Mutating a nanobody against a Pseudomonas immunity protein

The target is immunity protein 50 of a polymorphic toxin system from Pseudomonas.

Target sequence: MSNLNSYPDASELFEFFCTEPSFFDGEKGHFAYEISVGSEGVLIFSFSVVEGWVQTVLKFKDNVVTKFLSEGISEVWISTGTDNALCARGGFNGSTVALRLRVYPDLCIDWSILED

Starting nanobody, numbered sequentially along the chain: QVQLVETGGGLVQTGGSLRLSCKASGRTSSIAVVGWFRQAPGKERDFVAKISWSDGSTTYADSVKGRFTISRDNASNMVYLLMNNLKPEDTAVYYCAADRVYSSLLNSADLYDYWGQGTQVTVSS

All structures here, and every gain, loss or lack of change, are computed estimates rather than measurements.

1. Q: What happens when the nanobody's Ser54 goes to Arg in CDR2 and Ser104 to Phe in CDR3?

A: Predicted affinity decreases. Both small polar side chains become bulky, but neither this variant nor the starting design docks convincingly, so contacts cannot explain the loss. The start remains the incumbent, the best design so far.

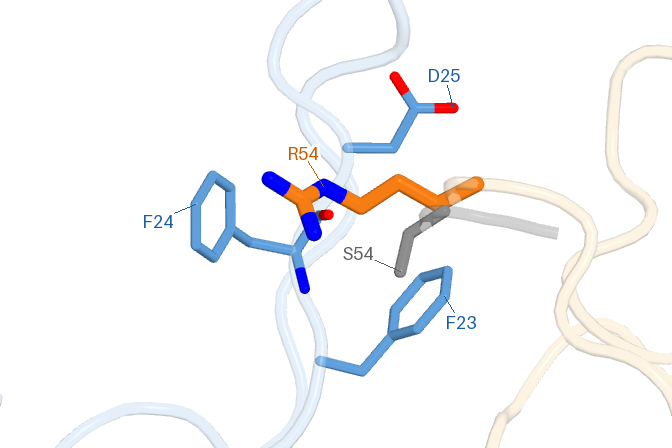
Ser54 to Arg near target Phe23, Phe24 and Asp25, with the old side chain gray, the new one orange and target residues blue. Throughout, dashed lines are the polar contacts of just the one model drawn; the description keeps to bonds found in a majority of the models.

2. Q: How does the nanobody respond to Ala32 to Gln in CDR1 with Arg100 to His in CDR3?

A: The modelled interaction gets weaker, and both mutations are dropped. One adds polar bulk and the other largely removes a positive charge, but the placement is too uncertain to blame either.

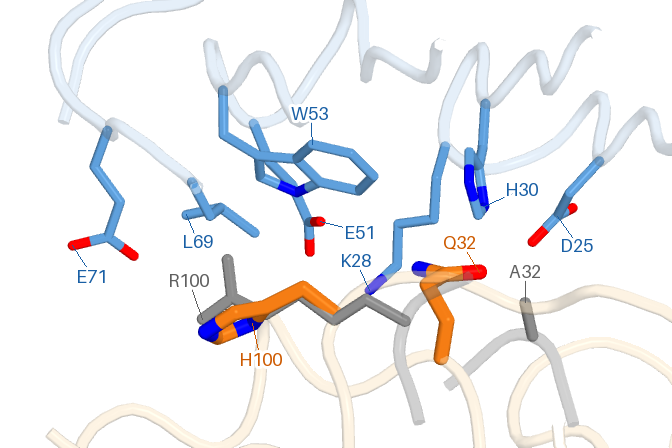
Arg100 to His and Ala32 to Gln, with target residues including His30, Trp53, Leu69 and Glu71.

3. Q: What about Arg27 to Asn in CDR1 and Leu105 to Pro in CDR3?

A: The pair is predicted to be harmful and is discarded. Asparagine gives up a charge and proline restricts the backbone, though no reliable structure shows whether either matters.

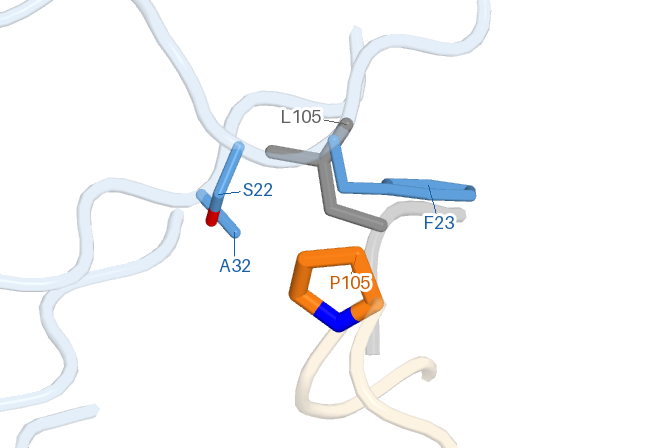
Leu105 to Pro near target Ser22, Phe23 and Ala32, with the old binder laid onto the new pose.

4. Q: What comes of Ser54 to Leu together with Asp110 to Tyr in CDR3?

A: Predicted affinity falls, so the incumbent stays. Both loops gain hydrophobic surface, yet the nanobody still has no well-defined place on the target.

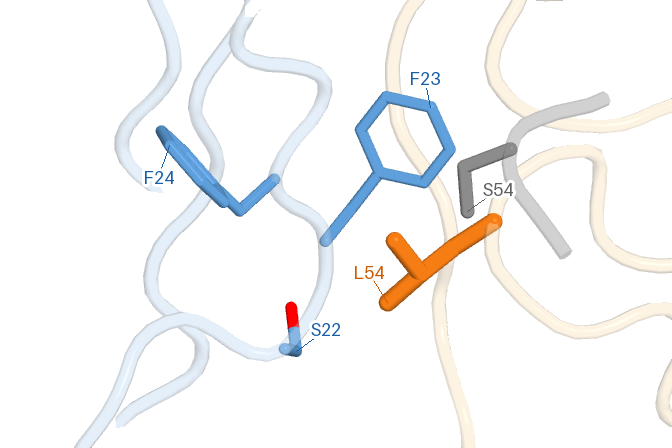
Ser54 to Leu beside target Ser22, Phe23 and Phe24.

5. Q: What is the effect of Leu106 to Phe and Asp110 to Glu, both in CDR3?

A: The pair is predicted to be harmless, with no real gain, and is not kept. Each mutation preserves its residue's broad character, hydrophobic or acidic, and the docking remains unresolved.

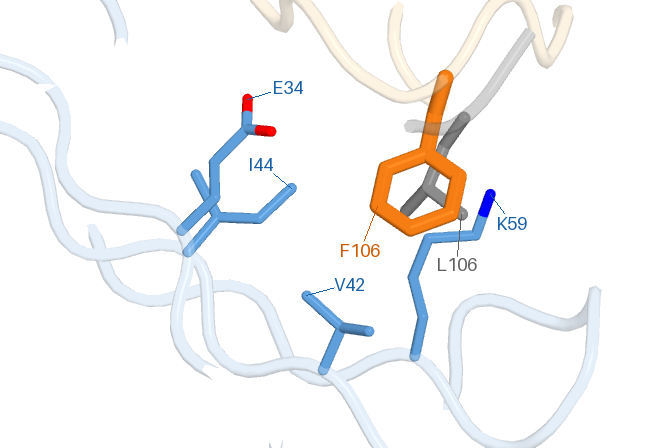
Leu106 to Phe with target Glu34, Val42, Ile44 and Lys59.

6. Q: How does Arg100 to Trp with Asp110 to Ile fare?

A: The modelled interaction weakens, and the start is retained. Two CDR3 charges give way to hydrophobic groups, but there are no dependable contacts to compare.

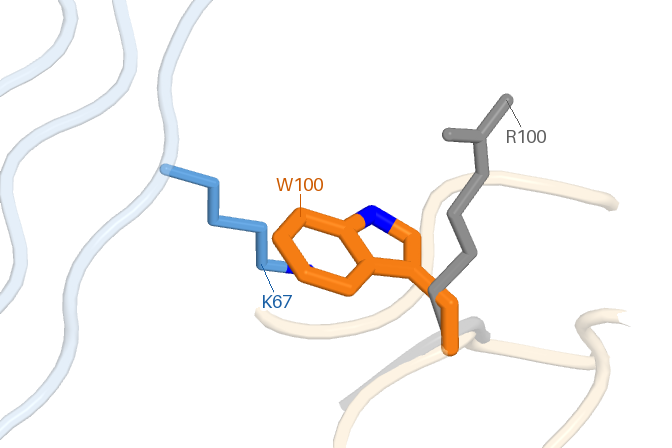
Arg100 to Trp near target Lys67, with the old binder laid onto the new pose.

7. Q: What follows from Leu105 to Tyr and Ser108 to Thr in CDR3?

A: Predicted affinity increases, and this variant becomes the incumbent. A credible complex now appears, with Tyr105 lying against the target's strand residues Glu34, Val42, Ile44 and Lys59. A ring with a polar tip plausibly suits this mix of hydrophobic and charged side chains. Thr108 only grazes target Lys59 and Asp62, making tyrosine the likelier contributor, though the two are not separated.

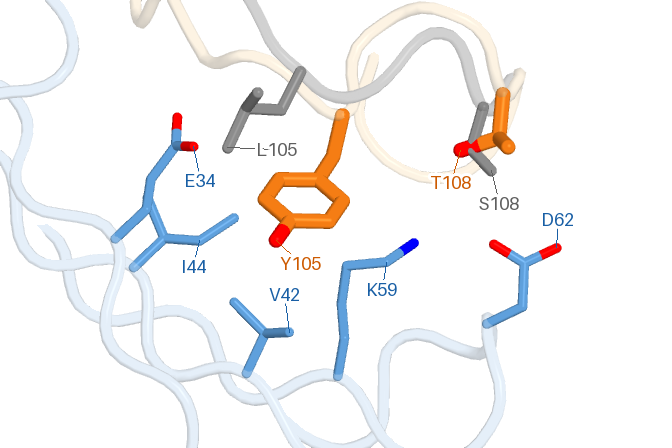
Leu105 to Tyr and Ser108 to Thr with target Glu34, Val42, Ile44, Lys59 and Asp62, the old binder laid onto the new pose.

8. Q: Where do Asp99 to Glu and Leu111 to Asp, both in CDR3, take the design?

A: Predicted affinity decreases sharply, and neither is kept. In the incumbent, Asp99 has no consistent partner, while Leu111 rests on target Val57 and Val64 and makes a backbone hydrogen bond to Lys67. Putting a charge by those valines could be costly, but the variant cannot be placed reliably, so the cause stays open.

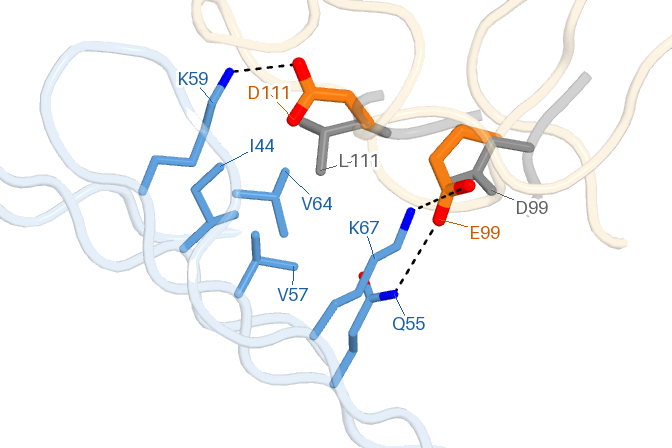
Leu111 to Asp and Asp99 to Glu with target Gln55, Val57, Lys59, Val64 and Lys67.

9. Q: And if Leu111 to Asp is paired with Ala32 to Gly?

A: The modelled interaction gets stronger, giving a new incumbent. Asp111 trades the valine packing for a salt bridge with target Lys59 and keeps the backbone bond to Lys67, so an acid can be accommodated here. Gly32 loses alanine's faint contact with target Lys28 and His30.

The interface also shifts. The nanobody's Ser29 and Ser30 gain hydrogen bonds to target Glu51, and its Asp99 pairs with target Lys67, while its Val101, Ser103 and Ser104 lose contacts with target Gln55, Ile44 and Glu34, respectively. Glycine may let CDR1 settle differently, but its share is unknown.

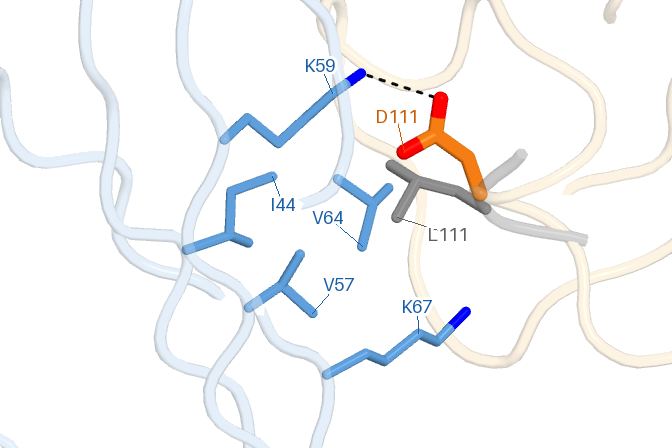
Leu111 to Asp among target Ile44, Val57, Lys59, Val64 and Lys67.

10. Q: What do Arg100 to Lys and Tyr105 to Leu do?

A: They are predicted to be harmful and are left behind. Lys100 preserves arginine's packing on target Trp53 and Leu69 and its salt bridge with Glu71, but loses a backbone hydrogen bond to target His30. Leu105 keeps tyrosine's contacts and also reaches target Ile44. Further away, the nanobody's Ser29 and Ser30 release target Glu51 and its Ser54 leaves target Phe23, losses that may outweigh new contacts with target Gln55 and Glu34.

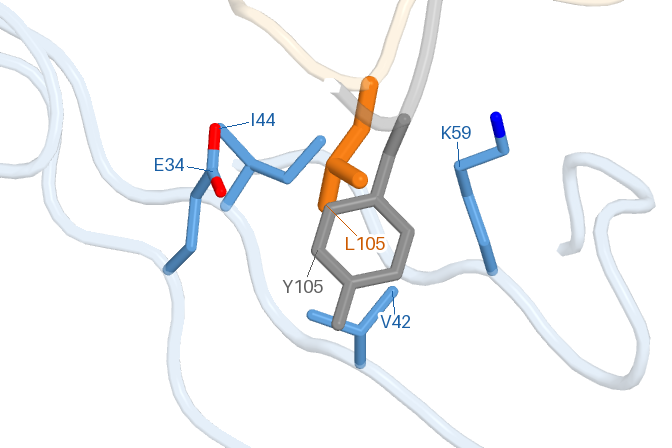
Tyr105 to Leu against target Glu34, Val42, Ile44 and Lys59.

11. Q: What is the result of Gly32 to Asp with Ser104 to Leu?

A: The modelled interaction becomes much weaker, and the incumbent stands. Gly32 has no regular target contact and Ser104 only brushes target Glu34, yet the variant loses its defined docking. The larger side chains may disturb the loops, which those sparse contacts cannot confirm.

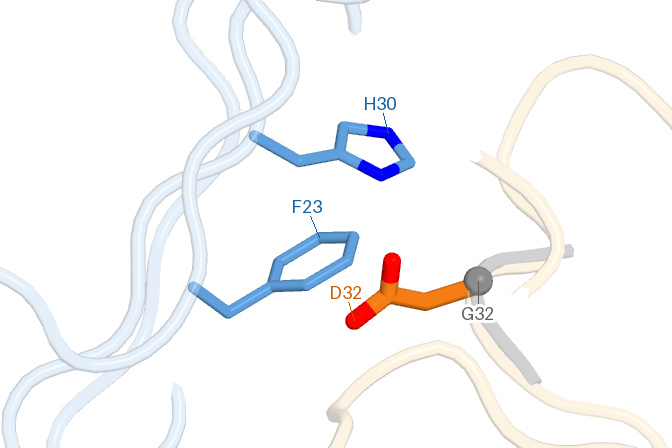
Gly32 to Asp near target Phe23 and His30, with the variant laid onto the earlier pose.

12. Q: How do Ser29 to Arg in CDR1, Ser54 to Asp and Asp113 to Glu in CDR3 work together?

A: Predicted affinity drops steeply, and all three are discarded. In the incumbent, Ser29 hydrogen-bonds to target Lys28 and Glu51, Ser54 sits against target Phe23 and Asp25, and Asp113 forms a salt bridge with target Lys67. An acid at 54 might repel target Asp25, but no trustworthy complex remains to test that idea.

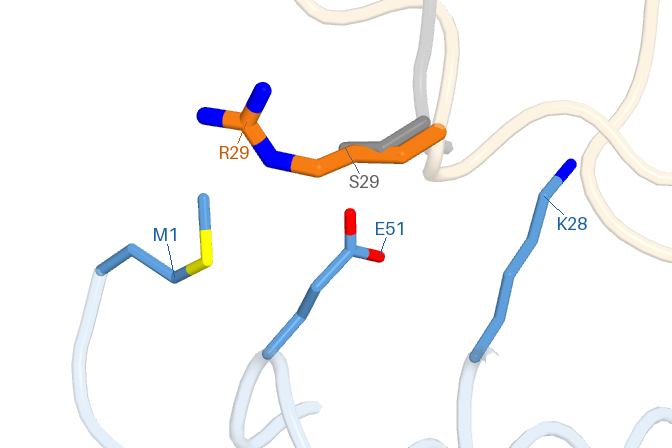
Ser29 to Arg near target Met1, Lys28 and Glu51, with the variant laid onto the earlier pose.

13. Q: What about Ser29 to Ile, with Asn107 to Trp and Thr108 to Gln in CDR3?

A: The modelled interaction gets weaker, so none carries forward. Ile29 keeps the backbone bond to target Lys28 and packs on that residue and Met1, but has no hydroxyl for Glu51. Positions 107 and 108 previously skimmed target Lys59 and Asp62. Now Trp107 scarcely reaches Asp62, while Gln108 bonds to that target residue's backbone. The nanobody's Asp110 also leaves target Val64, so the gains apparently fail to cover the losses.

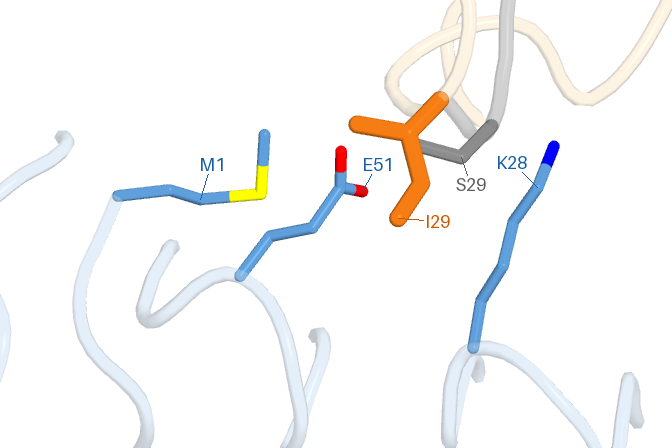
Ser29 to Ile beside target Met1, Lys28 and Glu51.

14. Q: What changes with Ser54 to Gly and Asn107 to Leu?

A: Predicted affinity decreases greatly, and the pair is dropped. Without a side chain, position 54 hardly meets target Phe23 and Asp25, and Leu107 loses asparagine's light contact with target Lys59 and Asp62. The nanobody's Val101 moves from target Phe23 to Gln55, its Ser104 replaces Ser103 in bonding to target Glu34, and its Ser30 releases target Glu51. Looser coverage of target Phe23 may contribute to the loss.

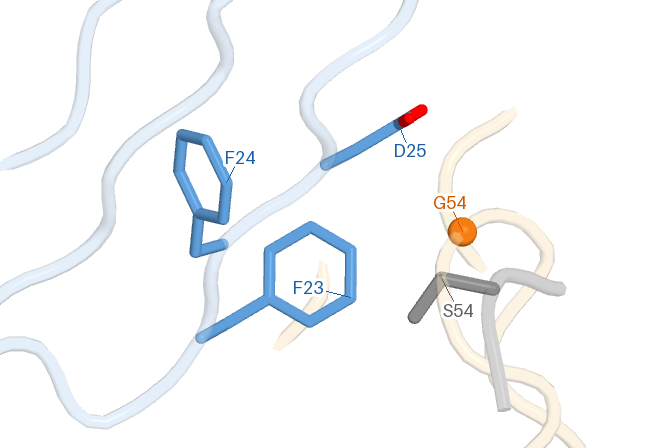
Ser54 to Gly beside target Phe23, Phe24 and Asp25.

15. Q: How does the design take Tyr102 to Ile and Asp113 to Ser, both in CDR3?

A: The combination is predicted to be very harmful and is not adopted. It removes a ring that packs on target Phe23 and an acid that pairs with target Lys67. The variant's position becomes uncertain, so the damage cannot be assigned to either.

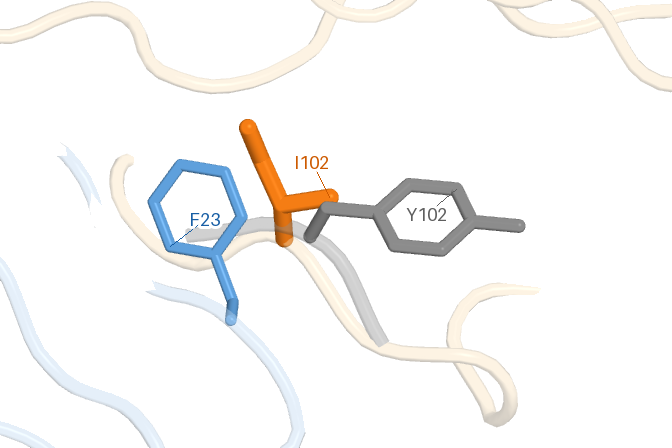
Tyr102 to Ile next to target Phe23.

16. Q: What happens with Ser57 to Ile in CDR2 and Tyr102 to Pro?

A: Predicted affinity rises, and this variant is the new incumbent. Pro102 still packs on target Phe23, so an aromatic ring is not required, and proline may also stiffen CDR3 usefully. Position 57 has no lasting target contact before or after. The nanobody's Asn107 gains a hydrogen bond to target Asp62, but its Ser54 leaves target Phe23 and Asp25 and its Arg100 loses the salt bridge to target Glu71. Contacts alone do not explain the gain.

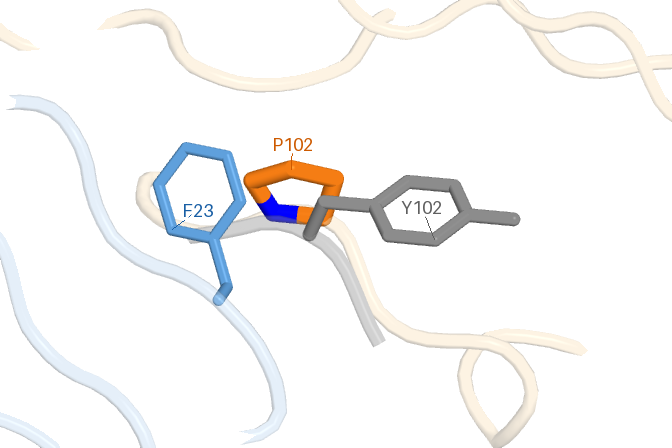
Tyr102 to Pro next to target Phe23.

17. Q: What is the combined effect of Asp99 to Glu, Leu106 to Phe and Asp113 to Ser?

A: The trio is predicted to be helpful, and all are kept. The longer Glu99 retains the salt bridge with target Lys67 and adds a hydrogen bond to Gln55. Phe106 packs on target Ile44, where leucine had no stable contact, and Ser113 exchanges a salt bridge for a hydrogen bond to target Lys67.

The nanobody's Arg100 regains target Glu71, its Val101 reaches target Ser46 and its Asp110 adds a backbone bond to target Lys67, while its Tyr105 and Asn107 let go of target Ile44 and Asp62. All three mutations appeared earlier in variants that were not kept, suggesting that their value depends on the surrounding sequence.

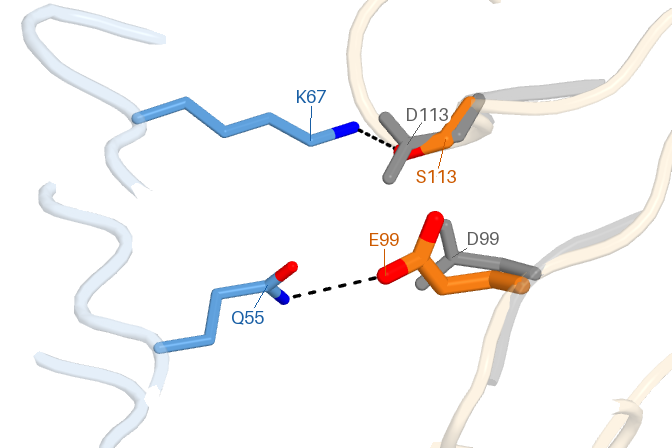
Asp99 to Glu and Asp113 to Ser with target Gln55 and Lys67.

Variant 17, which accumulates the mutations of variants 7, 9 and 16, is the best overall. It has a confidently modelled interface and far higher predicted affinity than the start.

Final sequence: QVQLVETGGGLVQTGGSLRLSCKASGRTSSIGVVGWFRQAPGKERDFVAKISWSDGITTYADSVKGRFTISRDNASNMVYLLMNNLKPEDTAVYYCAAERVPSSYFNTADDYSYWGQGTQVTVSS

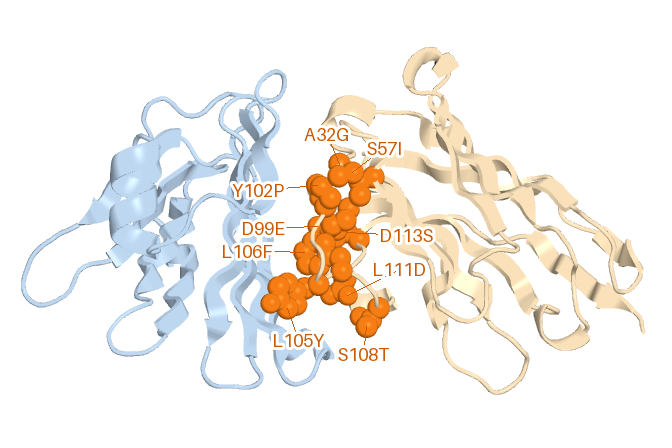
The whole final complex, with the target pale blue, the binder pale orange and side chains that differ from the start as orange spheres.

The predictions favor a binder whose CDR3 covers the target's strands with hydrophobic side chains. Aromatic Tyr105 and Phe106 cover target Val42 and Ile44, compact Val101 and Pro102 meet target Phe23, and Arg100 lies on target Trp53 and Leu69 while pairing with Glu71.

Around this packing, they favor complementary polar groups. Acids at binder positions 99 and 111 pair with target Lys67 and Lys59, and target Lys67 also hydrogen-bonds with binder residues 110, 111 and 113. Serines at 29 and 30 bond to target Glu51, and Ser103 to target Glu34. The binder's Arg27 provides a second positive partner for target Glu71.

The predictions argue against replacing Arg100, Ser29 or Ser54, or placing Gln or Asp at binder position 32, since every such variant has lower predicted affinity. Each carries other mutations too, so these are cautions about combinations, and no single residue is proven essential.